# Side-chain swaps in a minibinder against D-aminoacyl-tRNA deacylase

The starting design was a 77-residue minibinder, modelled with its first and third helices against a mostly helical patch of D-aminoacyl-tRNA deacylase from Bacillota. All structures and binding effects here were predicted by computation, and none was measured.

Target sequence: MKIIIQRVLSAECVVDGVTSGKIDRGLLVFVGVEEDDTDCDLLIAVKKIPEVRIFKDENGKISLSASDIGGSILLISNFTLCGSVKHGRRPDFISAAKAEKAKEYYDRLIDLISEKLPVQTGVFGASMKITAVNDGPVNIIIYTKEM

Starting binder: GLSEDEIEDAILRLAAKIYEEMRKNRKPGTYTVKLNDGSIFEFKIDEESARADDARLVEEAFAIAAEYILEEARRRQ

Folding the sequences together gives this model.
């Protein structure tokens, strides 16, 4: 499972002119589910996303998680994170899970992370317009299979 | 001794294996997972856990993992 986590002051996802999800201070998270992902990969994502320490404490030190600051998550399904340009200029997406599996894992991520803090969402499979105010920037890449 | 972060990572890795096994086996019983060092960890699934929703399985997997990892860290001081 491939994940990009962005520290944001705000983020919003719009589909056909309608907001699907909007957050203030928190995390904009893109998730690409891979064909060979398992429940182990899912659980790693569920634990790591809310707990990564990328927010400043009272002394300006990056030591706090989204959970610690009571932040929100905008969670976006994004299969193109599985894209590779190792062969030519056209990305291939061979490692990406099929739609059924990707949606199952995305829905389970939403449900399980929501137990910890507020989760706003995109629309699975939609063309999404996403705006964000990156704070820093601070961007973290997680590949669950390297964990 | 392990640092706090190393203990948390060990708990996560074991909890992930336990969670996978619990979702695969929805019946009370004794189950095993293979640790990174090749050893076998044994745990029990009770009736409540066997029929729990996914959020409850995650909580139980972390509880089982934490009990074992914290005890192992204490023994190795």
């Amino acid at each position: 499972m491939k994940i990009i986590i962005q520290r944001v002051l705000s983020a919003e996802c719009v589909v056909d002119g309608v907001t699907s999800g909007k957050i203030d201070r928190g995390l904009l998270v893109f998730v690409g589910v891979e064909e060979d992902d398992t429940d182990c990969d899912l659980l790693i994502a569920v634990k790591k996303i809310p707990e990564v320490r990328i927010f400043k404490d009272e002394n300006g030190k990056i030591s706090l998680s989204a959970s610690d600051i009571g932040g929100s998550i905008l969670l976006i399904s994004n299969f193109t994170l599985c894209g590779s340009v190792k062969h030519g200029r056209r990305p291939d997406f061979i490692s990406a899970a099929k739609a059924e599996k990707a949606k199952e894992y995305y829905d389970r991520l939403i449900d399980l992370i929501s137990e910890k803090l507020p989760v706003q969402t995109g629309v699975f499979g939609a063309s999404m317009k996403i705006t964000a105010v990156n704070d820093g920037p601070v961007n973290i890449i997680i590949y669950t299979k390297e964990m | 001794g392990l640092s706090e972060d190393e203990i948390e990572d060990a708990i996560l890795r074991l909890a992930a294996k336990i969670y996978e096994e619990m979702r695969k086996n929805r019946k009370p019983g004794t189950y095993t997972v293979k640790l990174n060092d090749g050893s076998i960890f044994e745990f029990k699934i009770d009736e409540e856990s066997a029929r729990a929703d996914d959020a409850r399985l995650v909580e139980e997997a972390f509880a089982i993992a934490a009990e074992y990892i914290l005890e192992e860290a204490r023994r190795r001081q």

On binder helix 1, Asp9 formed a salt bridge with the target's Lys48, Leu12 lay against Ile44, Lys47 and Lys48, and Ala16 met Cys40 and Leu43. Further along, Tyr19, Glu20 and Arg23 gathered around the target's Asp39. On helix 3, Asp54 paired with the target's Arg108, Ala55 touched Glu115, and Val58 and Phe62 flanked Leu43.

Every swap below is in the binder. Each variant was built on, and compared with, the parent sequence, meaning the best design up to that point.

## Ala52→Gly/Asp54→Glu/Glu59→Arg/Arg76→Gln

These four swaps were together predicted to weaken binding. On helix 3, Asp54 had paired with the target's Arg108 and rested against Leu112, whereas Glu54 only grazed them. Arg59 just reached the target's Glu115, and positions 52 and 76 had no lasting contact before or after. The lost salt bridge may have mattered, but no swap was isolated.

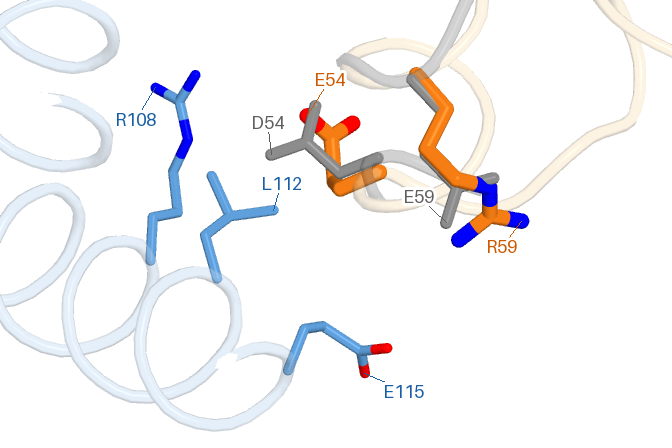
Asp54→Glu/Glu59→Arg near the target's Arg108, Leu112 and Glu115, with old side chains gray, new ones orange and target residues blue. Dashes in these pictures mark polar contacts in a single prediction; only those that persist from model to model count as bonds in the text.

## Leu12→Asn/Glu20→Pro

Predicted affinity was lower with this helix 1 pair. Asn12 touched the target's Lys47 but gave up leucine's contacts with Ile44 and Lys48. Pro20 stayed against Asp39, losing Cys40 and the hydrogen bond to Thr38. Either loss could have been responsible, and proline also tends to disrupt helices.

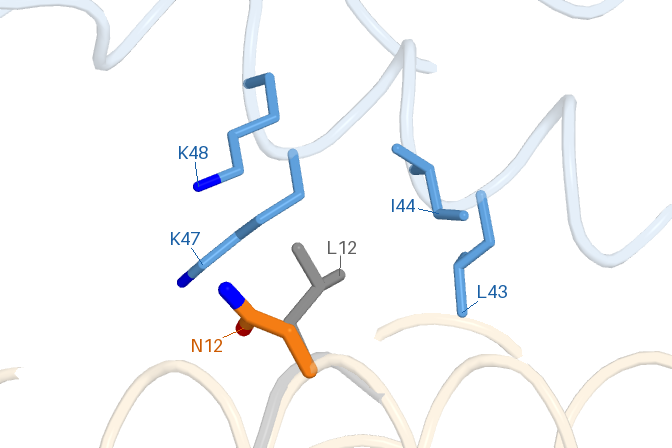
Leu12→Asn beside the target's Leu43, Ile44, Lys47 and Lys48.

## Leu12→Arg

Arginine at position 12 was strongly disfavored by the calculation, which could no longer place the binder reliably. Leucine had nestled against the target's Ile44, Lys47 and Lys48. Lysine's hydrocarbon stem makes a good neighbor for leucine, but its charged tip would probably repel arginine.

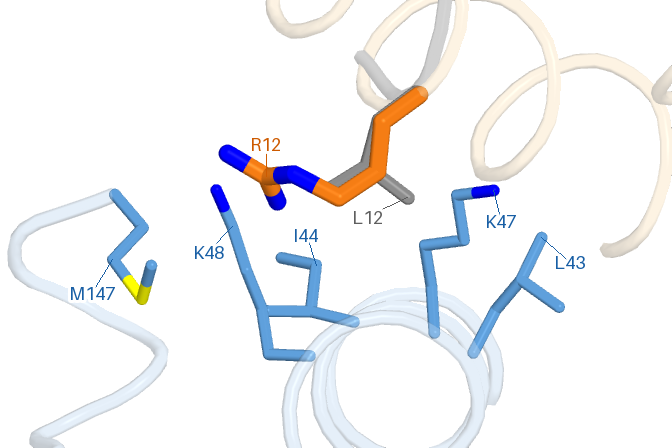
Leu12→Arg, overlaid on the parent's pose, near the target's Ile44, Lys47, Lys48 and Met147.

## Leu12→Val/Arg23→Tyr

With these swaps the modelled interaction got much weaker, and no dependable arrangement emerged. Valine is shorter than leucine and may not have spanned the target's Ile44, Lys47 and Lys48. Tyrosine could not supply Arg23's salt bridge to Asp39, though the effects of the two swaps could not be separated.

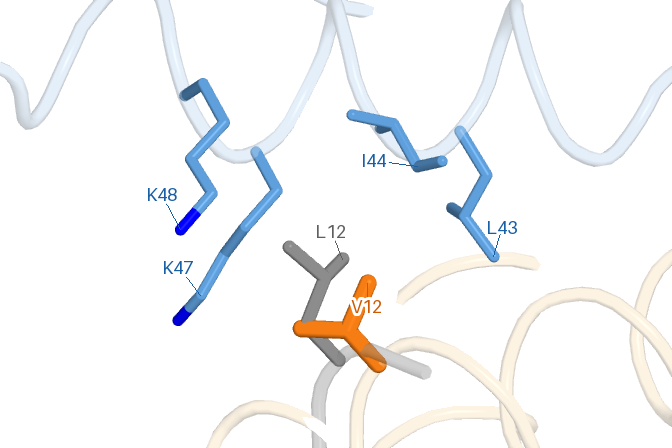
Leu12→Val facing the target's Leu43, Ile44, Lys47 and Lys48.

## Tyr19→Trp/Glu20→Lys

This pair was predicted to weaken binding greatly, leaving the binder's position uncertain. Tyr19 had lain against the target's Asp39 and Leu43 while hydrogen-bonding to Arg108, and tryptophan may have been too bulky there. Lysine reversed the charge of Glu20, which had hydrogen-bonded to Thr38 and touched Asp39 and Cys40.

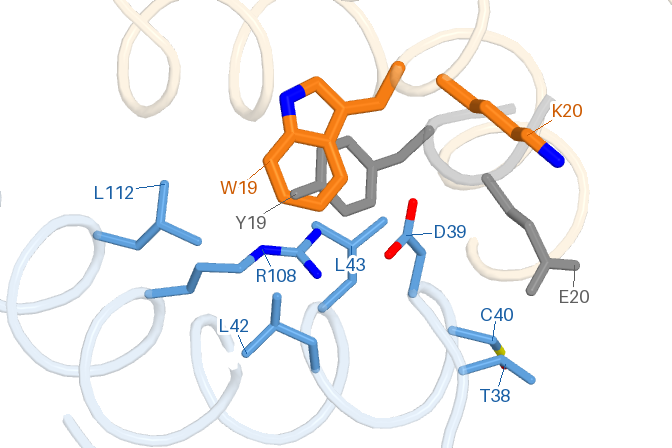
Tyr19→Trp/Glu20→Lys among the target's Thr38, Asp39, Cys40, Leu43 and Arg108.

## Arg13→Leu

The calculation favored leucine at position 13, and this variant became the parent sequence. Arg13, on helix 1, had only skimmed the target's Met147, while leucine settled against it. A nonpolar side chain suits methionine, which likely explains the gain. Elsewhere, the binder's Arg23 came into contact with the target's Arg108.

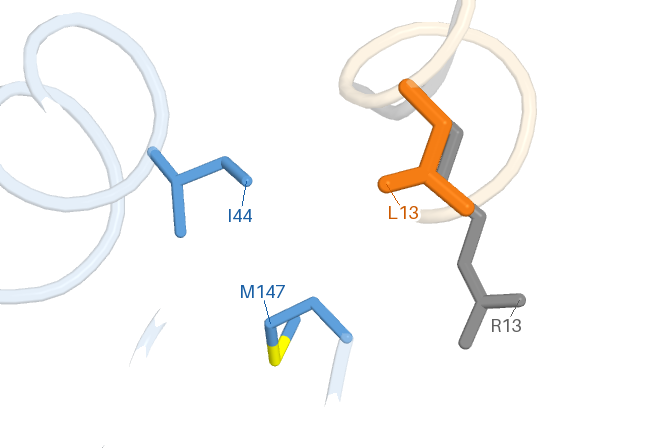
Arg13→Leu next to the target's Ile44 and Met147.

## Ala15→Ser

Serine at position 15 left predicted affinity about the same, and the swap was not kept. Both small side chains made only glancing contact with the target's Leu43, so this edge of helix 1 apparently had little to gain or lose from a hydroxyl.

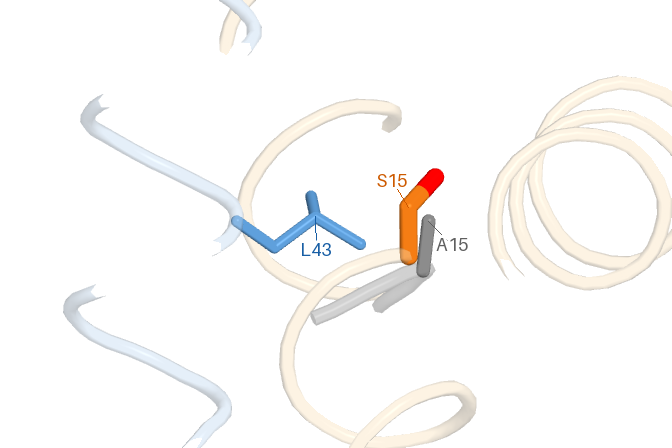
Ala15→Ser near the target's Leu43.

## Tyr19→Leu/Glu20→Asp

Predicted affinity was far lower for this pair, and the complex could not be modelled with confidence. Leucine lacked the ring that Tyr19 had laid against the target's Asp39 and Leu43, as well as its hydrogen bond to Arg108. Aspartate kept Glu20's charge but may have been too short to sit against Asp39 and Cys40.

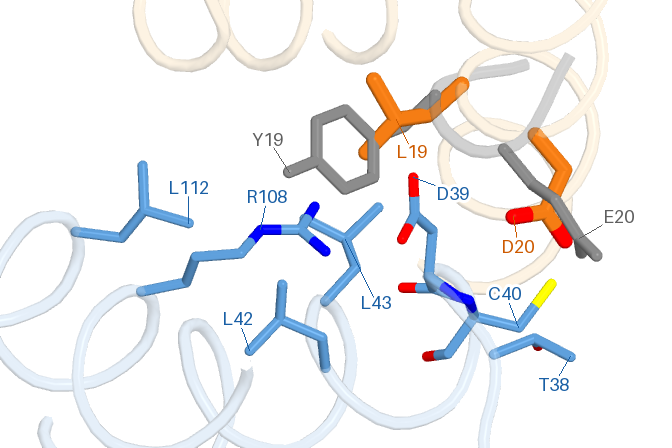
Tyr19→Leu/Glu20→Asp around the target's Thr38, Asp39, Cys40, Leu43 and Arg108.

## Arg26→Pro/Asn36→Asp/Val58→Phe/Ala73→Arg

The calculation strongly disfavored this set and found no trustworthy placement. Only Val58 had been in steady contact, fitting against the target's Leu43 and Leu112 from helix 3. A phenyl ring may have overfilled that space, although the other swaps, two of them in loops, could have disturbed the binder's fold.

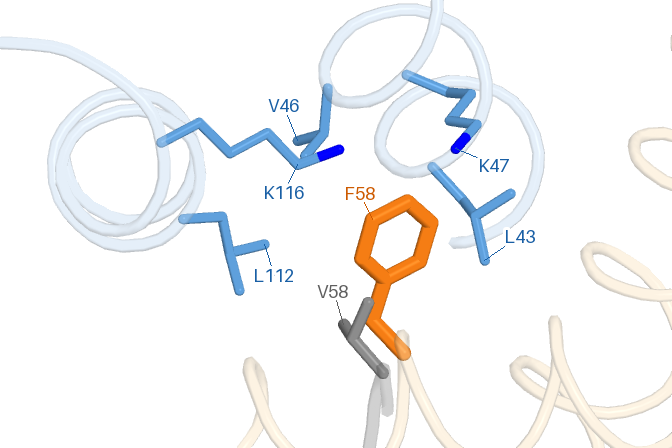
Val58→Phe among the target's Leu43, Val46, Lys47, Leu112 and Lys116.

## Leu13→Val/Tyr19→Ile/Glu20→Ala/Ala55→Lys

The modelled interaction became far weaker with these swaps, and the binding geometry was unresolved. Three shortened helix 1 side chains that had touched the target: Leu13 at Met147, Tyr19 at Asp39, Leu43 and Arg108, and Glu20 at Asp39 and Cys40. That combined loss of surface was a plausible cause. The effect of Lys55, replacing an alanine beside the target's Glu115, could not be read.

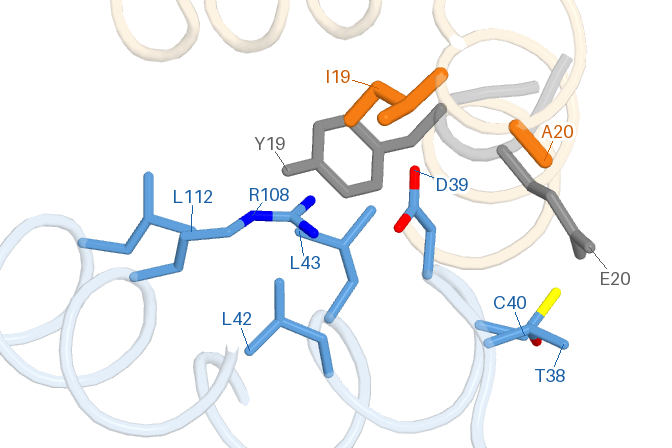
Tyr19→Ile/Glu20→Ala near the target's Thr38, Asp39, Cys40, Leu43 and Arg108.

## Leu12→Phe

Phenylalanine at position 12 was predicted to weaken binding sharply, with no reliable docking. Since it is nonpolar like leucine, the site at the target's Ile44, Lys47 and Lys48 seemed to select for shape too. That would also fit asparagine, which resembles leucine in outline and had been the least damaging replacement, albeit alongside another swap.

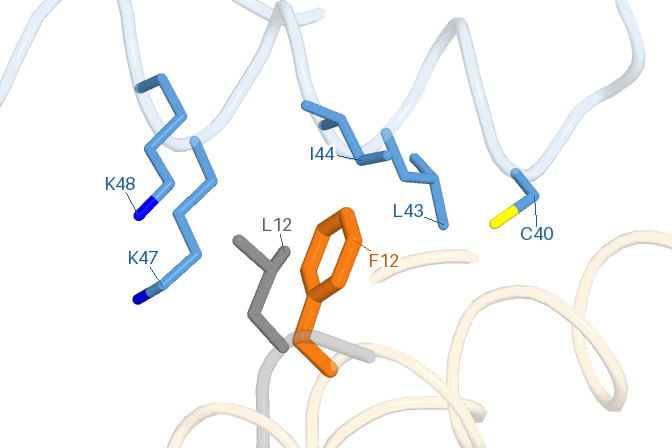
Leu12→Phe by the target's Cys40, Leu43, Ile44, Lys47 and Lys48.

## Ala16→Asn/Glu20→Asp/Arg23→Lys/Phe62→Leu

This combination gave a much lower predicted affinity and an ill-defined complex. Asparagine added polar bulk where Ala16 had met the target's Cys40 and Leu43, and aspartate again shortened Glu20. Lysine kept the charge of Arg23, which in this parent bridged to Asp39 and Glu104, while leucine removed Phe62's ring from Leu43 and Lys47. No single swap could be blamed.

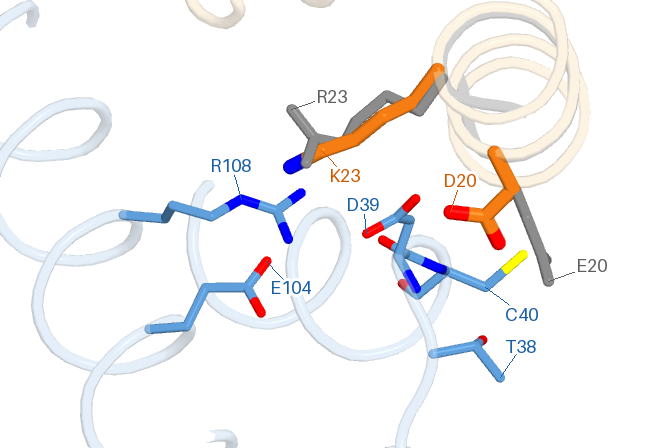
Arg23→Lys/Glu20→Asp, overlaid on the parent's pose, near the target's Thr38, Asp39, Cys40, Glu104 and Arg108.

## Arg23→Met/Phe62→Leu

Together these swaps were predicted to strengthen binding, and both were carried forward. Met23 stayed against the target's Asp39, giving up arginine's salt bridges to Asp39 and Glu104 but also its closeness to the like-charged Arg108. Relief of that repulsion may have outweighed the losses. Leu62 kept the contact with Lys47 and lost Leu43, which offered no obvious reason for a gain.

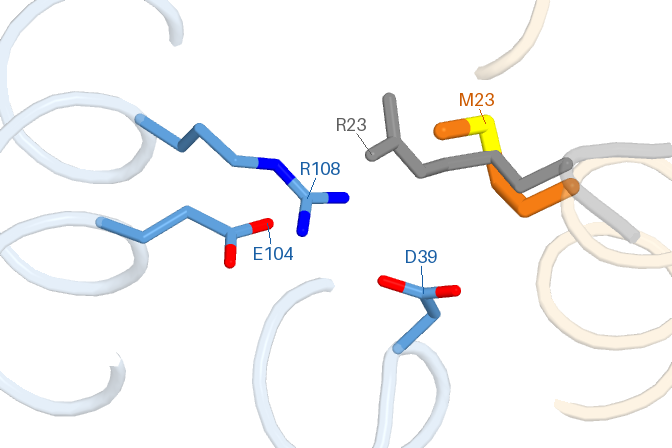
Arg23→Met beside the target's Asp39, Glu104 and Arg108.

## Tyr19→Phe/Asp54→Glu/Ala55→Arg/Glu59→Lys

The modelled interaction got stronger with these four swaps, which all entered the parent sequence. Arg55 formed salt bridges with the target's Asp111 and Glu115 and hydrogen-bonded to the Asp111 backbone, where alanine had simply touched Glu115. Lys59 also paired with Glu115, whereas Glu59 had made no lasting contact. Matching positive charge to this acidic patch probably helped, though no swap was tested alone.

Phe19 kept a ring against the target's Asp39 and Leu43 without the hydrogen bond to Arg108. Glu54 held the salt bridge to Arg108 and the contact with Leu112, despite nearing the like-charged Asp39. It had lost that bridge in the first variant, so its behavior appeared to depend on its neighbors.

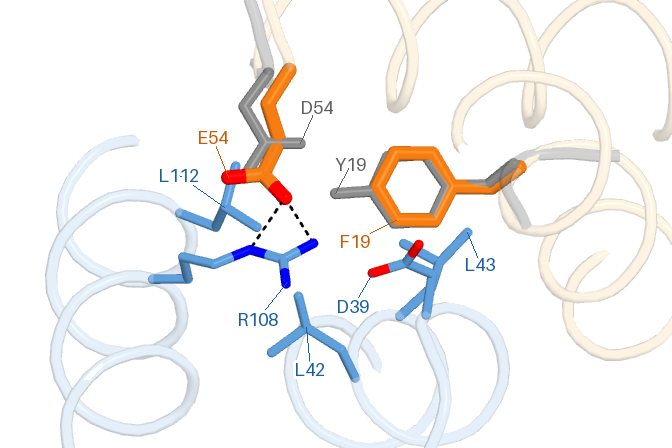
Tyr19→Phe/Asp54→Glu among the target's Asp39, Leu42, Leu43, Arg108 and Leu112.

## Ala16→Asn

On its own, asparagine at position 16 was heavily disfavored by the calculation, and the binder had no well-defined placement. Alanine's methyl had been tucked against the target's Cys40, Leu43 and Ile44, a nonpolar spot that likely had no room for an amide. This swap may also have been enough to explain the earlier variant that contained it.

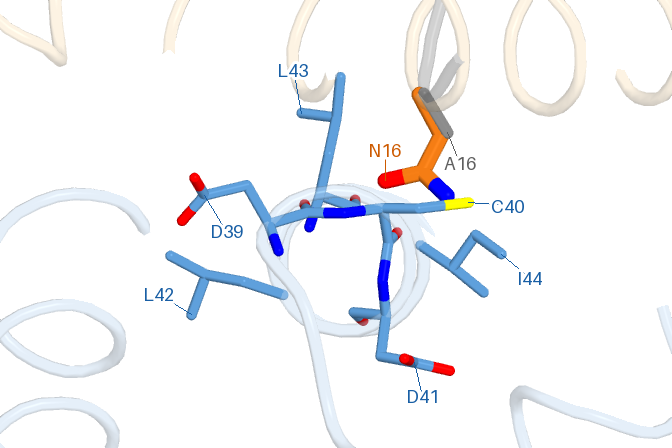
Ala16→Asn, overlaid on the parent's pose, near the target's Asp39, Cys40, Leu43 and Ile44.

## Arg55→Lys

Predicted affinity was essentially unchanged with lysine at position 55, so the parent sequence kept arginine. Lysine preserved the salt bridges to the target's Asp111 and Glu115 and lay along those residues and Leu112, but lost the backbone hydrogen bond. A long, positive side chain seemed to be what counted, suggesting that Ala55→Lys had not been the problem in its earlier combination.

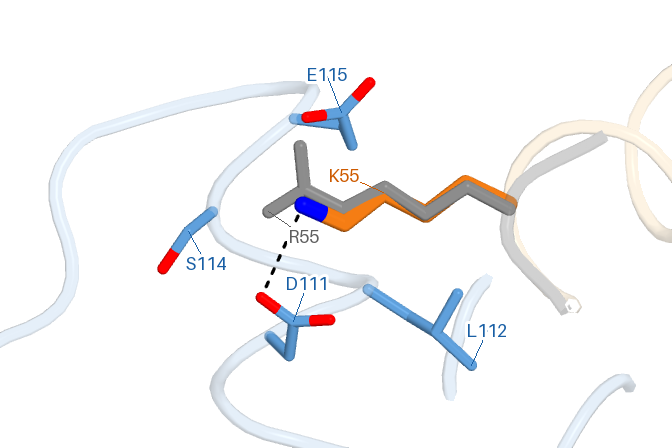
Arg55→Lys next to the target's Asp111, Leu112, Ser114 and Glu115.

## Leu13→Val/Phe19→Lys/Glu20→Ile/Met23→His

These helix 1 swaps were predicted to weaken binding severely, and no credible complex resulted. Lysine replaced the ring lying on the target's Asp39 and Leu43. Isoleucine could not make the hydrogen bonds that Glu20 now formed with Thr38 and the Cys40 backbone. The residues facing Met147 and Asp39 from positions 13 and 23 changed too, so the cause remained open.

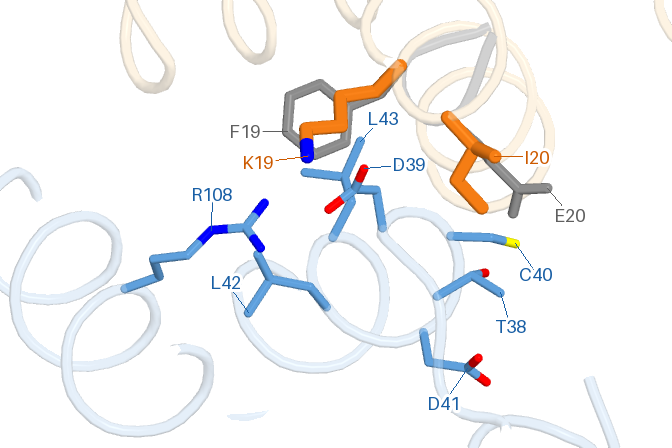
Glu20→Ile/Phe19→Lys, overlaid on the parent's pose, near the target's Thr38, Asp39, Cys40, Leu43 and Arg108.

## Ile45→Leu

Leucine at position 45 made no appreciable difference to the modelled interaction and was not adopted. The position lay on the binder's second strand, where neither side chain had steady contact with the target.

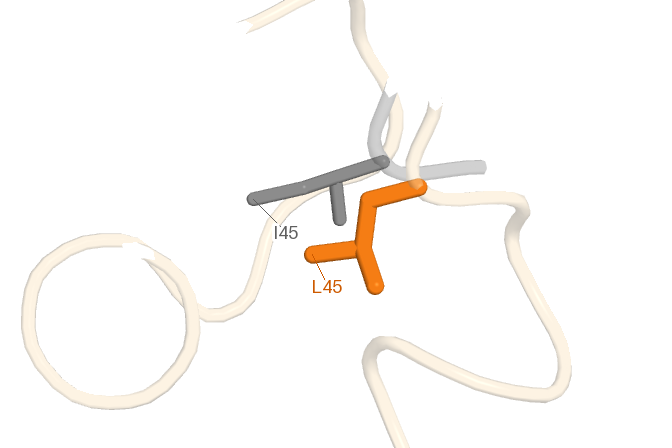
Ile45→Leu, with no target residue close enough to be drawn.

## The resulting design

The best design overall carried Arg13→Leu/Tyr19→Phe/Arg23→Met/Asp54→Glu/Ala55→Arg/Glu59→Lys/Phe62→Leu. Its predicted affinity was far higher than that of the starting design, and its interface was modelled with confidence.

Final binder: GLSEDEIEDAILLLAAKIFEEMMKNRKPGTYTVKLNDGSIFEFKIDEESARADERRLVKEALAIAAEYILEEARRRQ

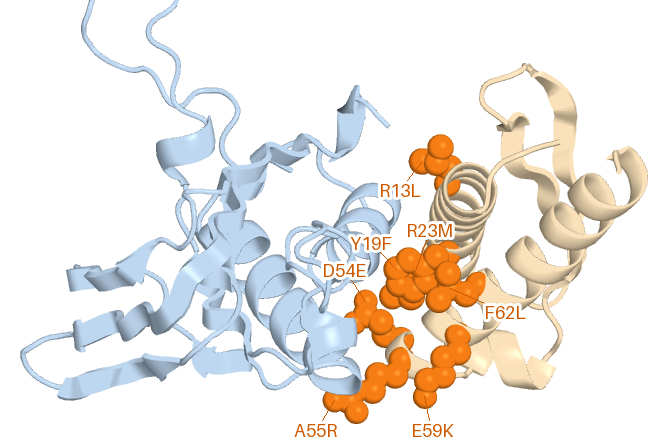
The whole final complex, with the target pale blue, the binder pale orange and side chains that differ from the start as orange spheres.

## What the predictions favor against this target

The predictions favor a closely fitted nonpolar core over the target's Leu43 and Ile44: leucine at binder position 12, alanine at 16 and valine at 58, with leucine at 13 reaching Met147. Around the target's Asp39 they favor a phenyl-sized ring at 19, glutamate at 20 and methionine at 23, the last adopted together with leucine at 62. Every variant that replaced Glu20 was disfavored, but always with other swaps present.

At the rim, the favored designs matched charges. Binder Asp9, which was never varied, faced the target's Lys48, and an acid at 54 faced Arg108. Arginine or lysine at 55 met Asp111 and Glu115, and lysine at 59 also met Glu115.

The clearest things to avoid, each shown by a single swap, are arginine or phenylalanine at 12 and asparagine at 16. Results from combined swaps also argue against tryptophan or a non-aromatic residue at 19, a large ring at 58, and positive charge at 23 beside the target's Arg108.